Client: The target is the ribosomal processing cysteine protease Prp from Candidatus Hepatoplasma crinochetorum.

Target sequence: MIFINFYKNKQQEFIKFKIKGHADLNKDDLKNKLICAGCSAIIFGTVNSLDNLDHNNCQILIKDNLIEINILKITIQNQILLKGLYYSLSTLQEDNYDNIKIKIG

Starting minibinder: SLEEEFERLEEEFRRLAQELDPERVGPLAAGILRAISGQFETARAAAGPPPLRYPPPLIEIYAEALDVIEEIYRRS

Here is the predicted structure of the unmutated complex.
């Protein structure tokens, strides 16, 4: 089970993203590989963009089964990127509710 | 260079998004293609034109995602 949390401040701006867990519940089949590869691509693509475009305003923590993005200062760049991340993961969740849960807050 | 490798991957994702029939590969693969293609467009909008900096692990992650999607298409 993959658990994804987005956090917003009072102004409805994204201030934190957190993902924990793994999608591999049963076996190594093509669907599970796609979920893992797709999530990794989407999340690490966003991390790479934040690191290249807004490095000084974001704090990123990457561990074995946890990735965390903390927004230190709100910018146009990081809000566009986190909004993109939210929509990308929401699209992926629509057909995978058994494996992916997304919450705000 | 890492930038050249990443630009090739971006082009391949864009090509597949145009070529793949969503009915054949399924909504999950189609959704991932659209999401990754959208990330390239979002990054360009935030930064403007190149150069972009990409760490080597990201290139491997994207290449793996591309491989899995192509395998699904080949089997469909």
């Amino acid at each position: 089970m993959i658990f994804i949390n987005f956090y917003k401040n009072k102004q409805q701006e994204f201030i934190k993203f957190k993902i924990k867990g793994h999608a591999d519940l049963n076996k190594d089949d093509l669907k599970n590989k796609l979920i893992c590869a797709g999530c990794s691509a989407i999340i690490f693509g966003t991390v790479n963009s934040l690191d290249n475009l807004d490095h000084n305003n974001c704090q990123i923590l990457i561990k074995d089964n946890l990735i965390e993005i903390n927004i230190l200062k709100i910018t146009i760049q990081n809000q566009i990127l986190l909004k993109g991340l939210y929509y990308s993961l929401s699209t992926l969740q629509e057909d995978n509710y058994d494996n992916i849960k997304i919450k705000i807050g | 260079s890492l930038e050249e490798e990443f630009e090739r991957l971006e082009e391949e994702f864009r090509r597949l998004a145009q070529e793949l029939d969503p009915e054949r590969v399924g909504p999950l693969a189609a959704g991932i293609l659209r999401a990754i293609s959208g990330q390239f467009e979002t990054a360009r909008a935030a930064a403007g034109p190149p150069p972009l900096r990409y760490p080597p692990p990201l290139i491997e992650i994207y290449a793996e995602a591309l491989d899995v999607i192509e395998e699904i298409y080949r089997r469909s």

Consultant: Every structure and effect discussed here comes from comparing computed models, with nothing measured.

Client: What does I36L/A46M/L58N do?

Consultant: It scores below the starting design. In the binder, Ile36 rests on target Ala41, Ala46 grazes target Leu53 and Gln77, and Leu58 covers target Phe44, Gly45 and Asn48. The variant has no reliable placement. Polar asparagine may suit that largely nonpolar patch poorly, but the edits cannot be separated.

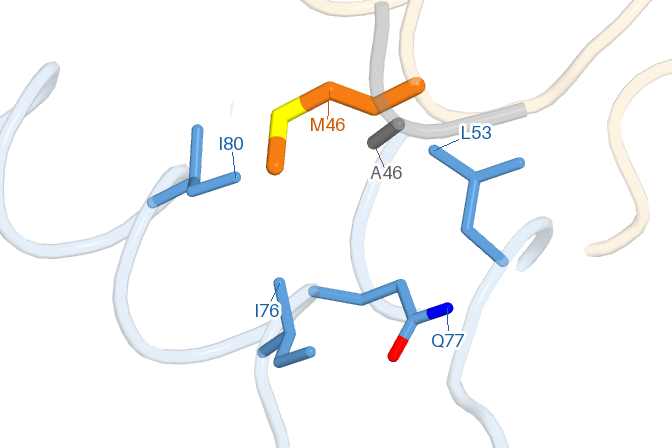
A46M overlaid on the earlier pose near target Leu53, Gln77 and Ile80, with the old side chain gray, the new orange and target residues blue. Throughout, dashed lines are the polar contacts of just the one model drawn; the description keeps to bonds found in a majority of the models.

Client: And P27I/L28V/I32A?

Consultant: The calculation disfavors it. These positions lie in the binder's second helix: Pro27 meets target Asp95, while Leu28 and Ile32 share target Leu34 and Leu92. Smaller side chains at 28 and 32 could leave that hydrophobic surface underfilled, though the model settles on no clear arrangement.

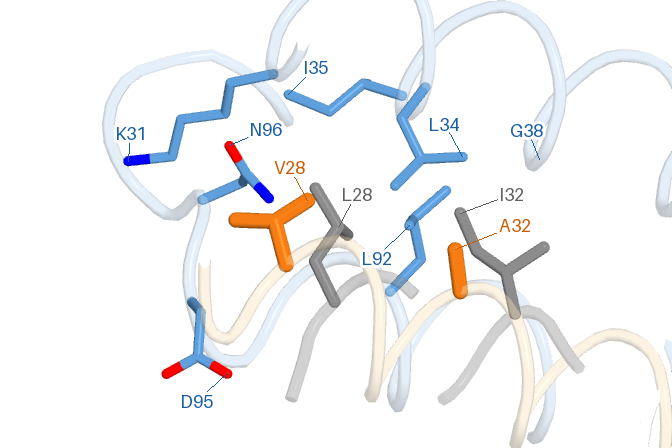
L28V and I32A beside target Leu34, Gly38 and Leu92.

Client: What about Y54K/L58I?

Consultant: It is predicted to bind more weakly. Binder Tyr54, in a loop, lies against target Asn48, as does binder Leu58. Lysine gives up the flat ring, and isoleucine branches closer to the backbone than leucine. Either could disturb packing, but the new contacts are uncertain.

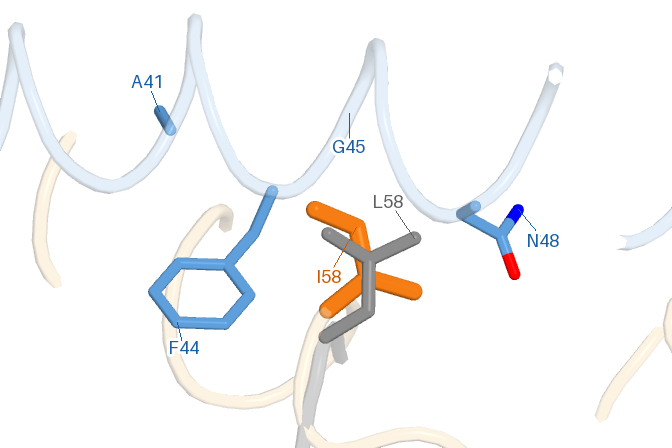
L58I with target Phe44, Gly45 and Asn48.

Client: How does L28K/I32N fare?

Consultant: It is expected to hurt, and no dependable pose emerges. The edits put a charge and an amide where the binder covers target Leu34 and Leu92. Burying polar groups without partners is costly, and the lysine might also be repelled by target Lys31.

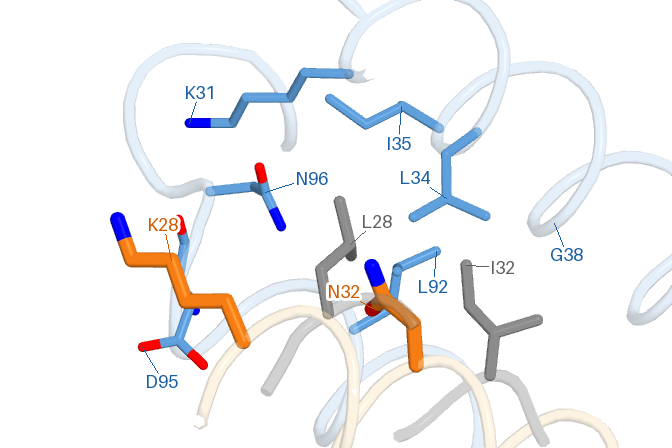
L28K and I32N overlaid on the earlier pose near target Lys31, Leu34 and Leu92.

Client: Take R8E/R53G/Y62F next.

Consultant: That is a poorer predicted binder, with uncertain docking. Binder Arg8 has no lasting target contact, Arg53 hydrogen-bonds to target Asn48 and Asn52, and Tyr62 sits on target Ala41. Glycine can still make backbone bonds, but its flexibility may loosen the loop presenting them.

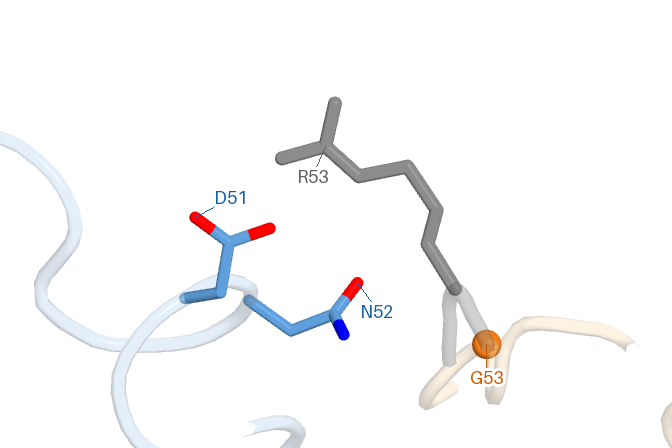
R53G near target Asp51 and Asn52.

Client: What happens with I61S/Y62Q?

Consultant: It scores below the starting design. In the binder's third helix, Ile61 touches target Ser40, Ala41 and Phe44, and Tyr62 shares that Ala41. Making both polar plausibly weakens the nonpolar contact, although the variant cannot be placed well enough to tell.

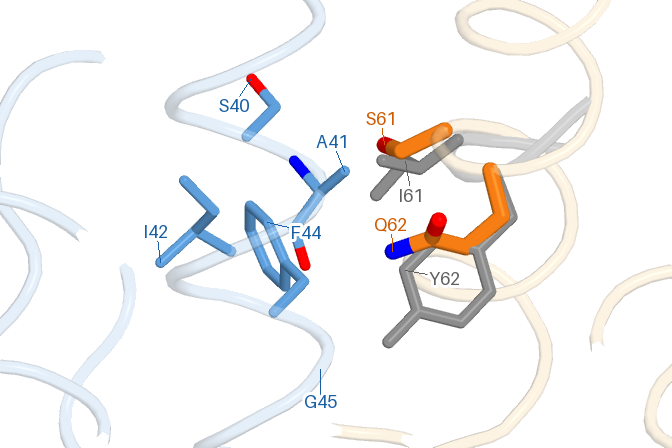
I61S and Y62Q overlaid on the earlier pose by target Ser40, Ala41 and Phe44.

Client: And Q39R/A43W/E71Y?

Consultant: This is disfavored by the calculation, without a trustworthy complex. Binder Gln39 hydrogen-bonds to target Thr46 and the backbone of target Ile42, a geometry arginine might not reproduce. Tryptophan adds much bulk where binder Ala43 skims target Ser49 and Leu53. Binder Glu71 also gives way to a ring beside target Leu30.

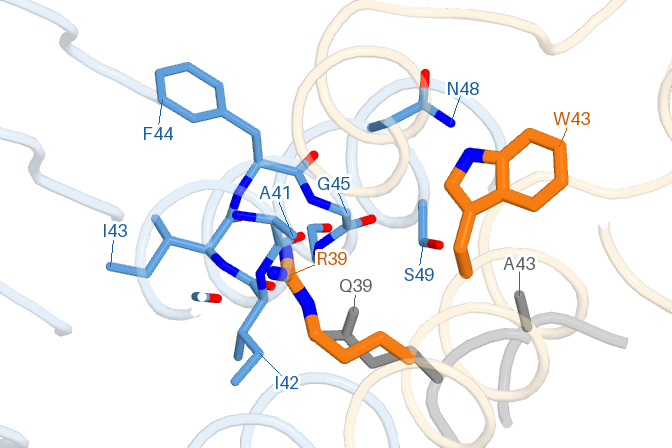
Q39R and A43W overlaid on the earlier pose around target Ile42, Thr46 and Ser49.

Client: What does L28H/A47M bring?

Consultant: It is predicted to bind more weakly. A more polar ring replaces binder Leu28 against target Leu34 and Leu92, and a long side chain replaces binder Ala47 against target Leu53. Poorer hydrophobic matching or crowding could be responsible; the pose is too doubtful to say.

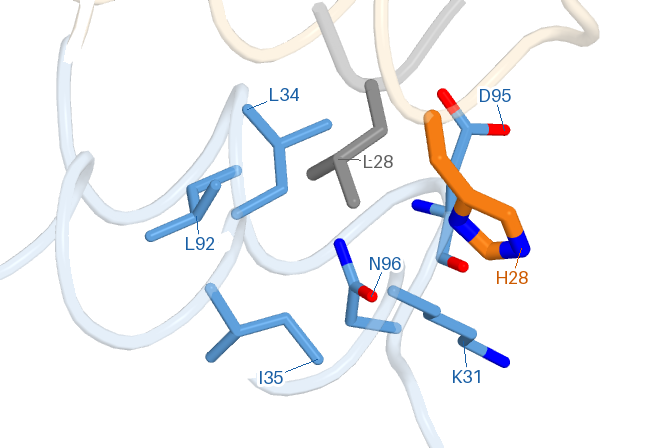
L28H among target Lys31, Leu34, Leu92 and Asn96.

Client: How about A29L/A35N/E71Y?

Consultant: It is expected to hurt. Binder Ala29 only brushes target Leu34, Ala35 fits against target Ile42 and Ser88, and Glu71 lies on target Leu30. All the replacements are larger, and asparagine may be cramped at 35, but no convincing new interface appears.

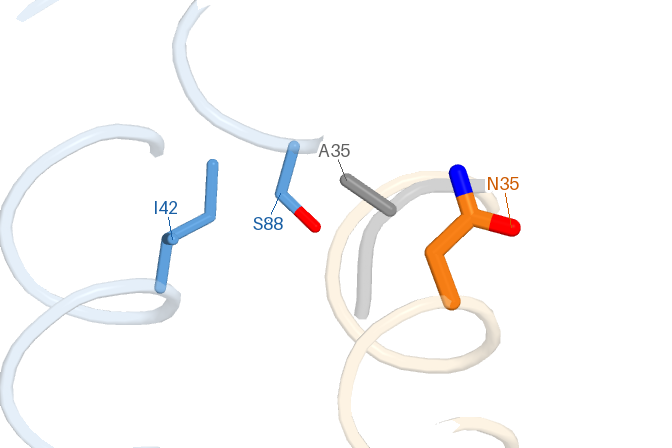
A35N next to target Ile42 and Ser88.

Client: And A35L/R75Q?

Consultant: The pair scores below the starting design and docks unreliably. Leucine is chemically compatible with target Ile42, yet may need more room than binder Ala35 occupies. Glutamine also shortens binder Arg75, which leans on target Leu30, so either edit could matter.

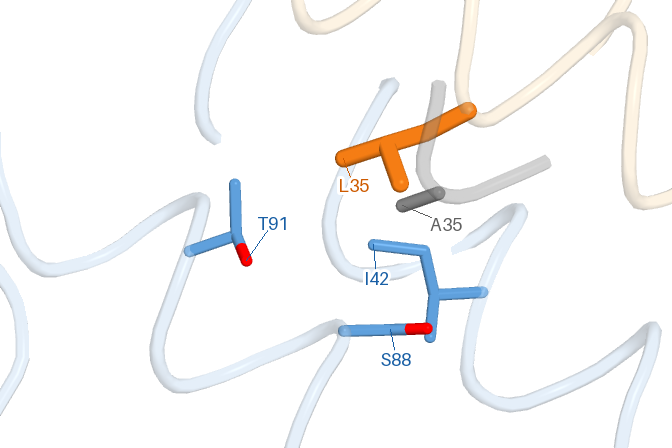
L35 from the A35L edit near target Ile42, Ser88 and Thr91.

Client: What comes of G31L/A35S/Y54L?

Consultant: It scores about level with the starting design, which remains the current lead. Binder Leu31 packs against target Thr91, which glycine hardly reached. However, binder Ser35 makes no steady contact, and Leu54 only grazes target Asn48. Binder Gln39 shifts its packing from target Ile42 to Gly45 and loses its bond to Thr46. Gains and losses may cancel.

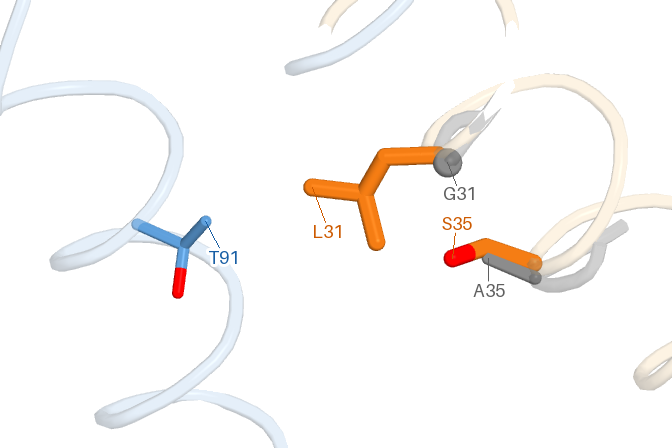
A35S and G31L with target Thr91, the old binder overlaid on the new pose.

Client: What about A35F/I61L?

Consultant: It is a poorer predicted binder, with no settled pose. Phenylalanine may overfill the space between binder position 35 and target Ile42, consistent with only small serine being tolerated there so far. Leucine also reshapes the side chain facing target Ala41 and Phe44, so size is only an inferred cause.

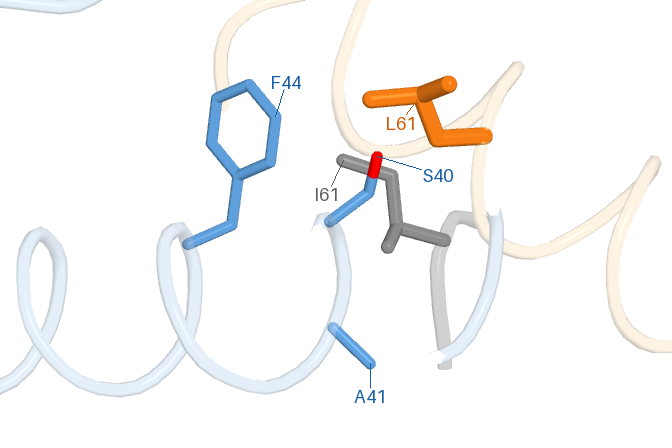
I61L against target Ser40, Ala41 and Phe44.

Client: How does P57L/E71D do?

Consultant: It is favored by the calculation and becomes the current lead. Binder Pro57 had no steady contact, whereas Leu57 lightly touches target Phe44. The shorter Asp71 keeps only a faint contact with target Leu30. Binder Ala47 comes off target Leu53, and binder Leu58 off target Gly45. These contacts hardly explain the gain; replacing proline might benefit the third helix itself.

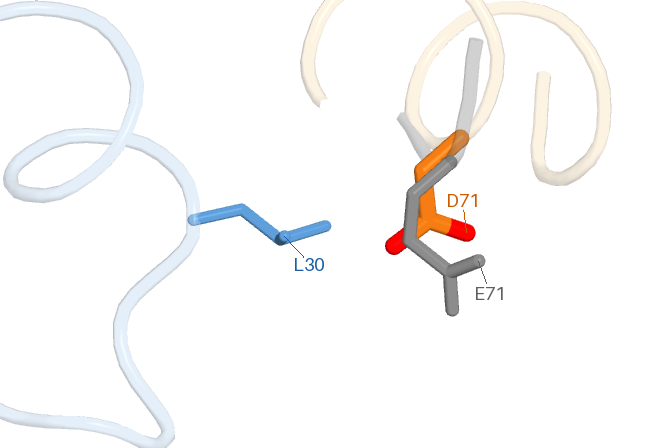
E71D beside target Leu30.

Client: From there, what does A17E/L52Q do?

Consultant: It scores far below the current lead. Neither binder position, 17 in the first helix or 52 in the loop, holds a steady target contact before or after. Binder Arg53 loses its backbone hydrogen bond to target Asn48, but the contacts offer little else to account for so large a drop.

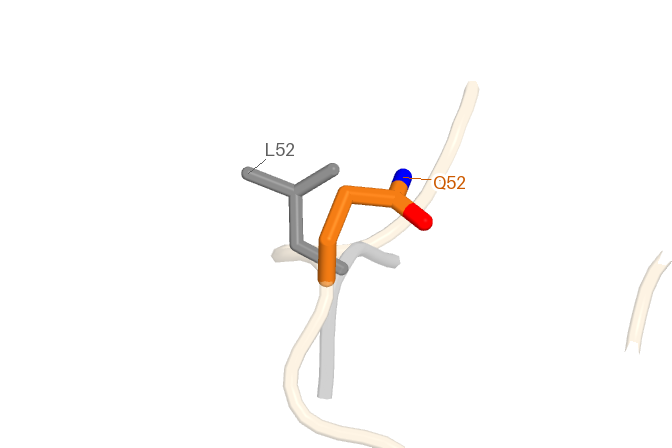
L52Q, with no target residue near enough to be drawn.

Client: And R53K/E64Y/A65S?

Consultant: It is predicted to bind much more weakly, and its placement is unresolved. Lysine retains the charge of binder Arg53, whose backbone bonds to target Asn48. Binder Glu64 skims target Ala37, and Ala65 packs against it. Adding a ring and a hydroxyl there may disturb the fit, but no single edit can be blamed.

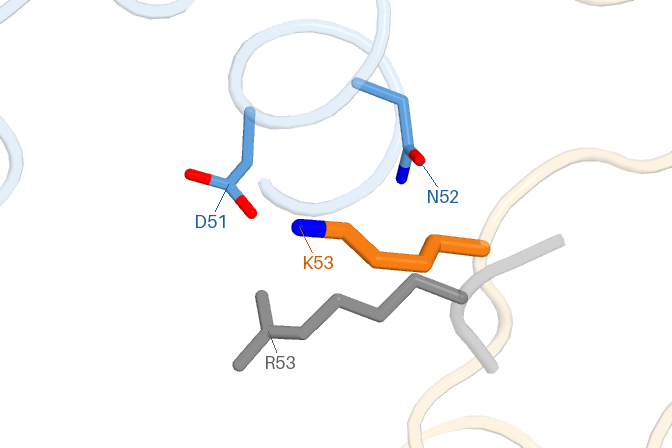
R53K near target Asp51 and Asn52.

Client: What about L52Q/I61A?

Consultant: It scores roughly even with the current lead and is not kept. Binder Ala61 still meets target Ser40 and Ala41 but falls short of Phe44, while binder Gln52 stays uninvolved. The bonds from binder Gln39 to target Thr46 and binder Arg53 to target Asn48 disappear. Since L52Q and the loss of the Asn48 bond are tolerated here, the previous drop with L52Q may owe more to A17E, though I61A could be compensating.

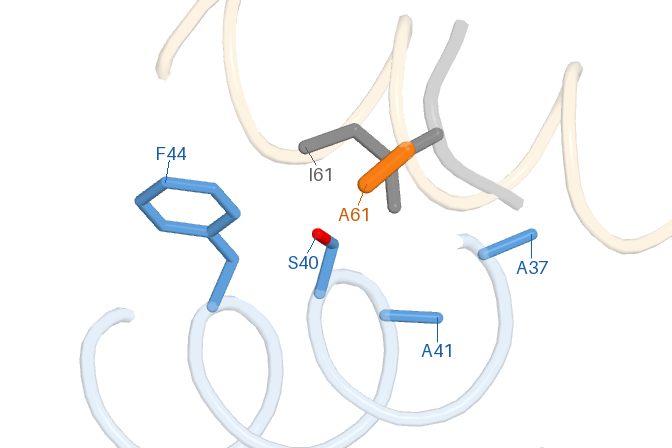
I61A with target Ala37, Ser40, Ala41 and Phe44.

Client: What does Q18V/A65T/D71E give?

Consultant: It is a much better predicted binder and becomes the current lead. Where binder Ala65 simply packed on target Ala37, Thr65 hydrogen-bonds to that residue's backbone. Restored Glu71 again lies along target Leu30, and binder position 18 remains off the interface. Binder Leu52 gains target Ser49, while binder Ile61 leaves target Phe44. The new bond is a plausible contributor, though this step does not isolate it and serine at 65 brought no such gain in its combination.

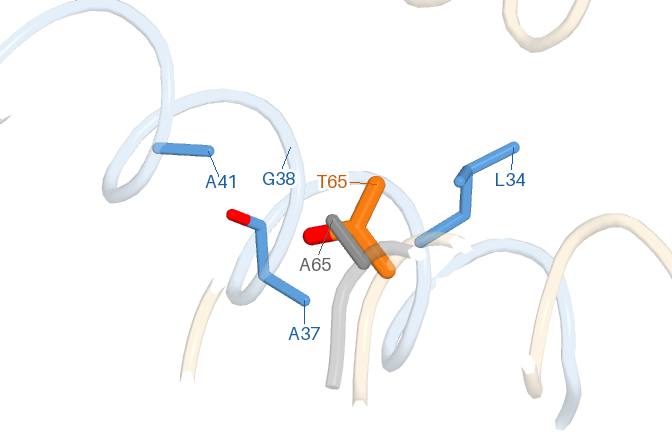
A65T by target Leu34, Ala37, Gly38 and Ala41.

Client: How does L28Y/I72F compare?

Consultant: The calculation strongly disfavors it and finds no credible pose. Binder Leu28 now contacts target Leu34, Ile35 and Leu92, while binder Ile72 contacts target Leu30 and Leu34. Aromatic rings are hydrophobic too, but larger and more rigid, and may crowd target Leu34 from both helices.

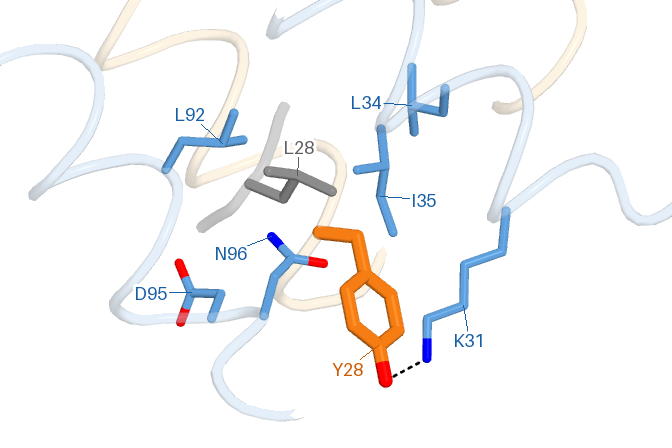
L28Y near target Leu34, Ile35 and Leu92.

Client: And T42S/L52E/T65I?

Consultant: It is expected to hurt a great deal, leaving the docking unclear. Binder Thr42 only brushes target Ile80 and Leu81. Glutamate puts a charge where binder Leu52 packs on target Ser49, Asn52 and Leu53, and isoleucine lacks the hydroxyl that Thr65 offers to target Ala37. Both are plausible costs.

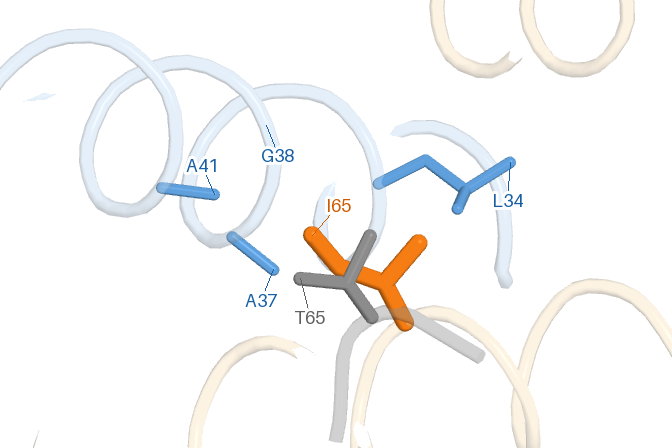
T65I beside target Leu34, Ala37 and Ala41.

Client: Which design comes out best overall?

Consultant: The one carrying Q18V/P57L/A65T, with position 71 back at glutamate. It scores far above the starting design, and its modelled interface is confident.

Final sequence: SLEEEFERLEEEFRRLAVELDPERVGPLAAGILRAISGQFETARAAAGPPPLRYPPLLIEIYAETLDVIEEIYRRS

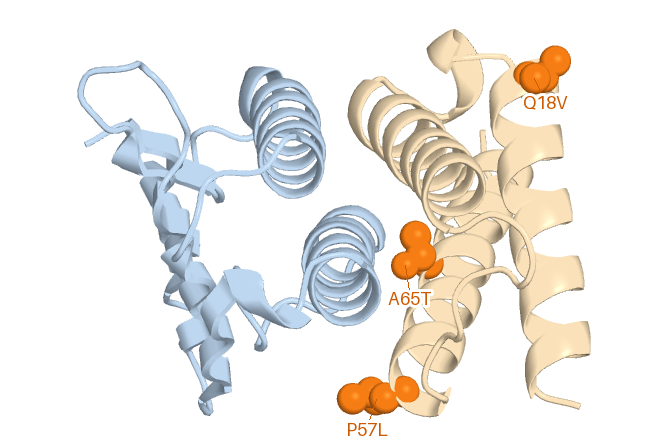
The whole final complex, with the target pale blue, the binder pale orange and side chains differing from the start as orange spheres.

Client: So what does this target want from a binder?

Consultant: The predictions favor two helices with closely fitted nonpolar side chains. Binder Leu28, Ile32, Val68, Ile69 and Ile72 surround target Leu34, with the first two also reaching target Leu92. Binder Ile36, Ile61 and Tyr62 cover target Ala41, though alanine is tolerated at 61. Binder Leu58 meets target Phe44, Leu52 meets target Leu53, and the long side chains of Glu71 and Arg75 lie on target Leu30.

They also favor a small residue at binder position 35, facing target Ile42, and well-placed hydrogen bonds: binder Gln39 to target Ile42 and Thr46, the binder Arg53 backbone to target Asn48, and binder Thr65 to the target Ala37 backbone.

They disfavor designs with polar or smaller residues at binder positions 28 and 32, aromatic rings at 28 and 72, or bulk at 35. Because every step combines edits, these preferences for individual positions remain inferences.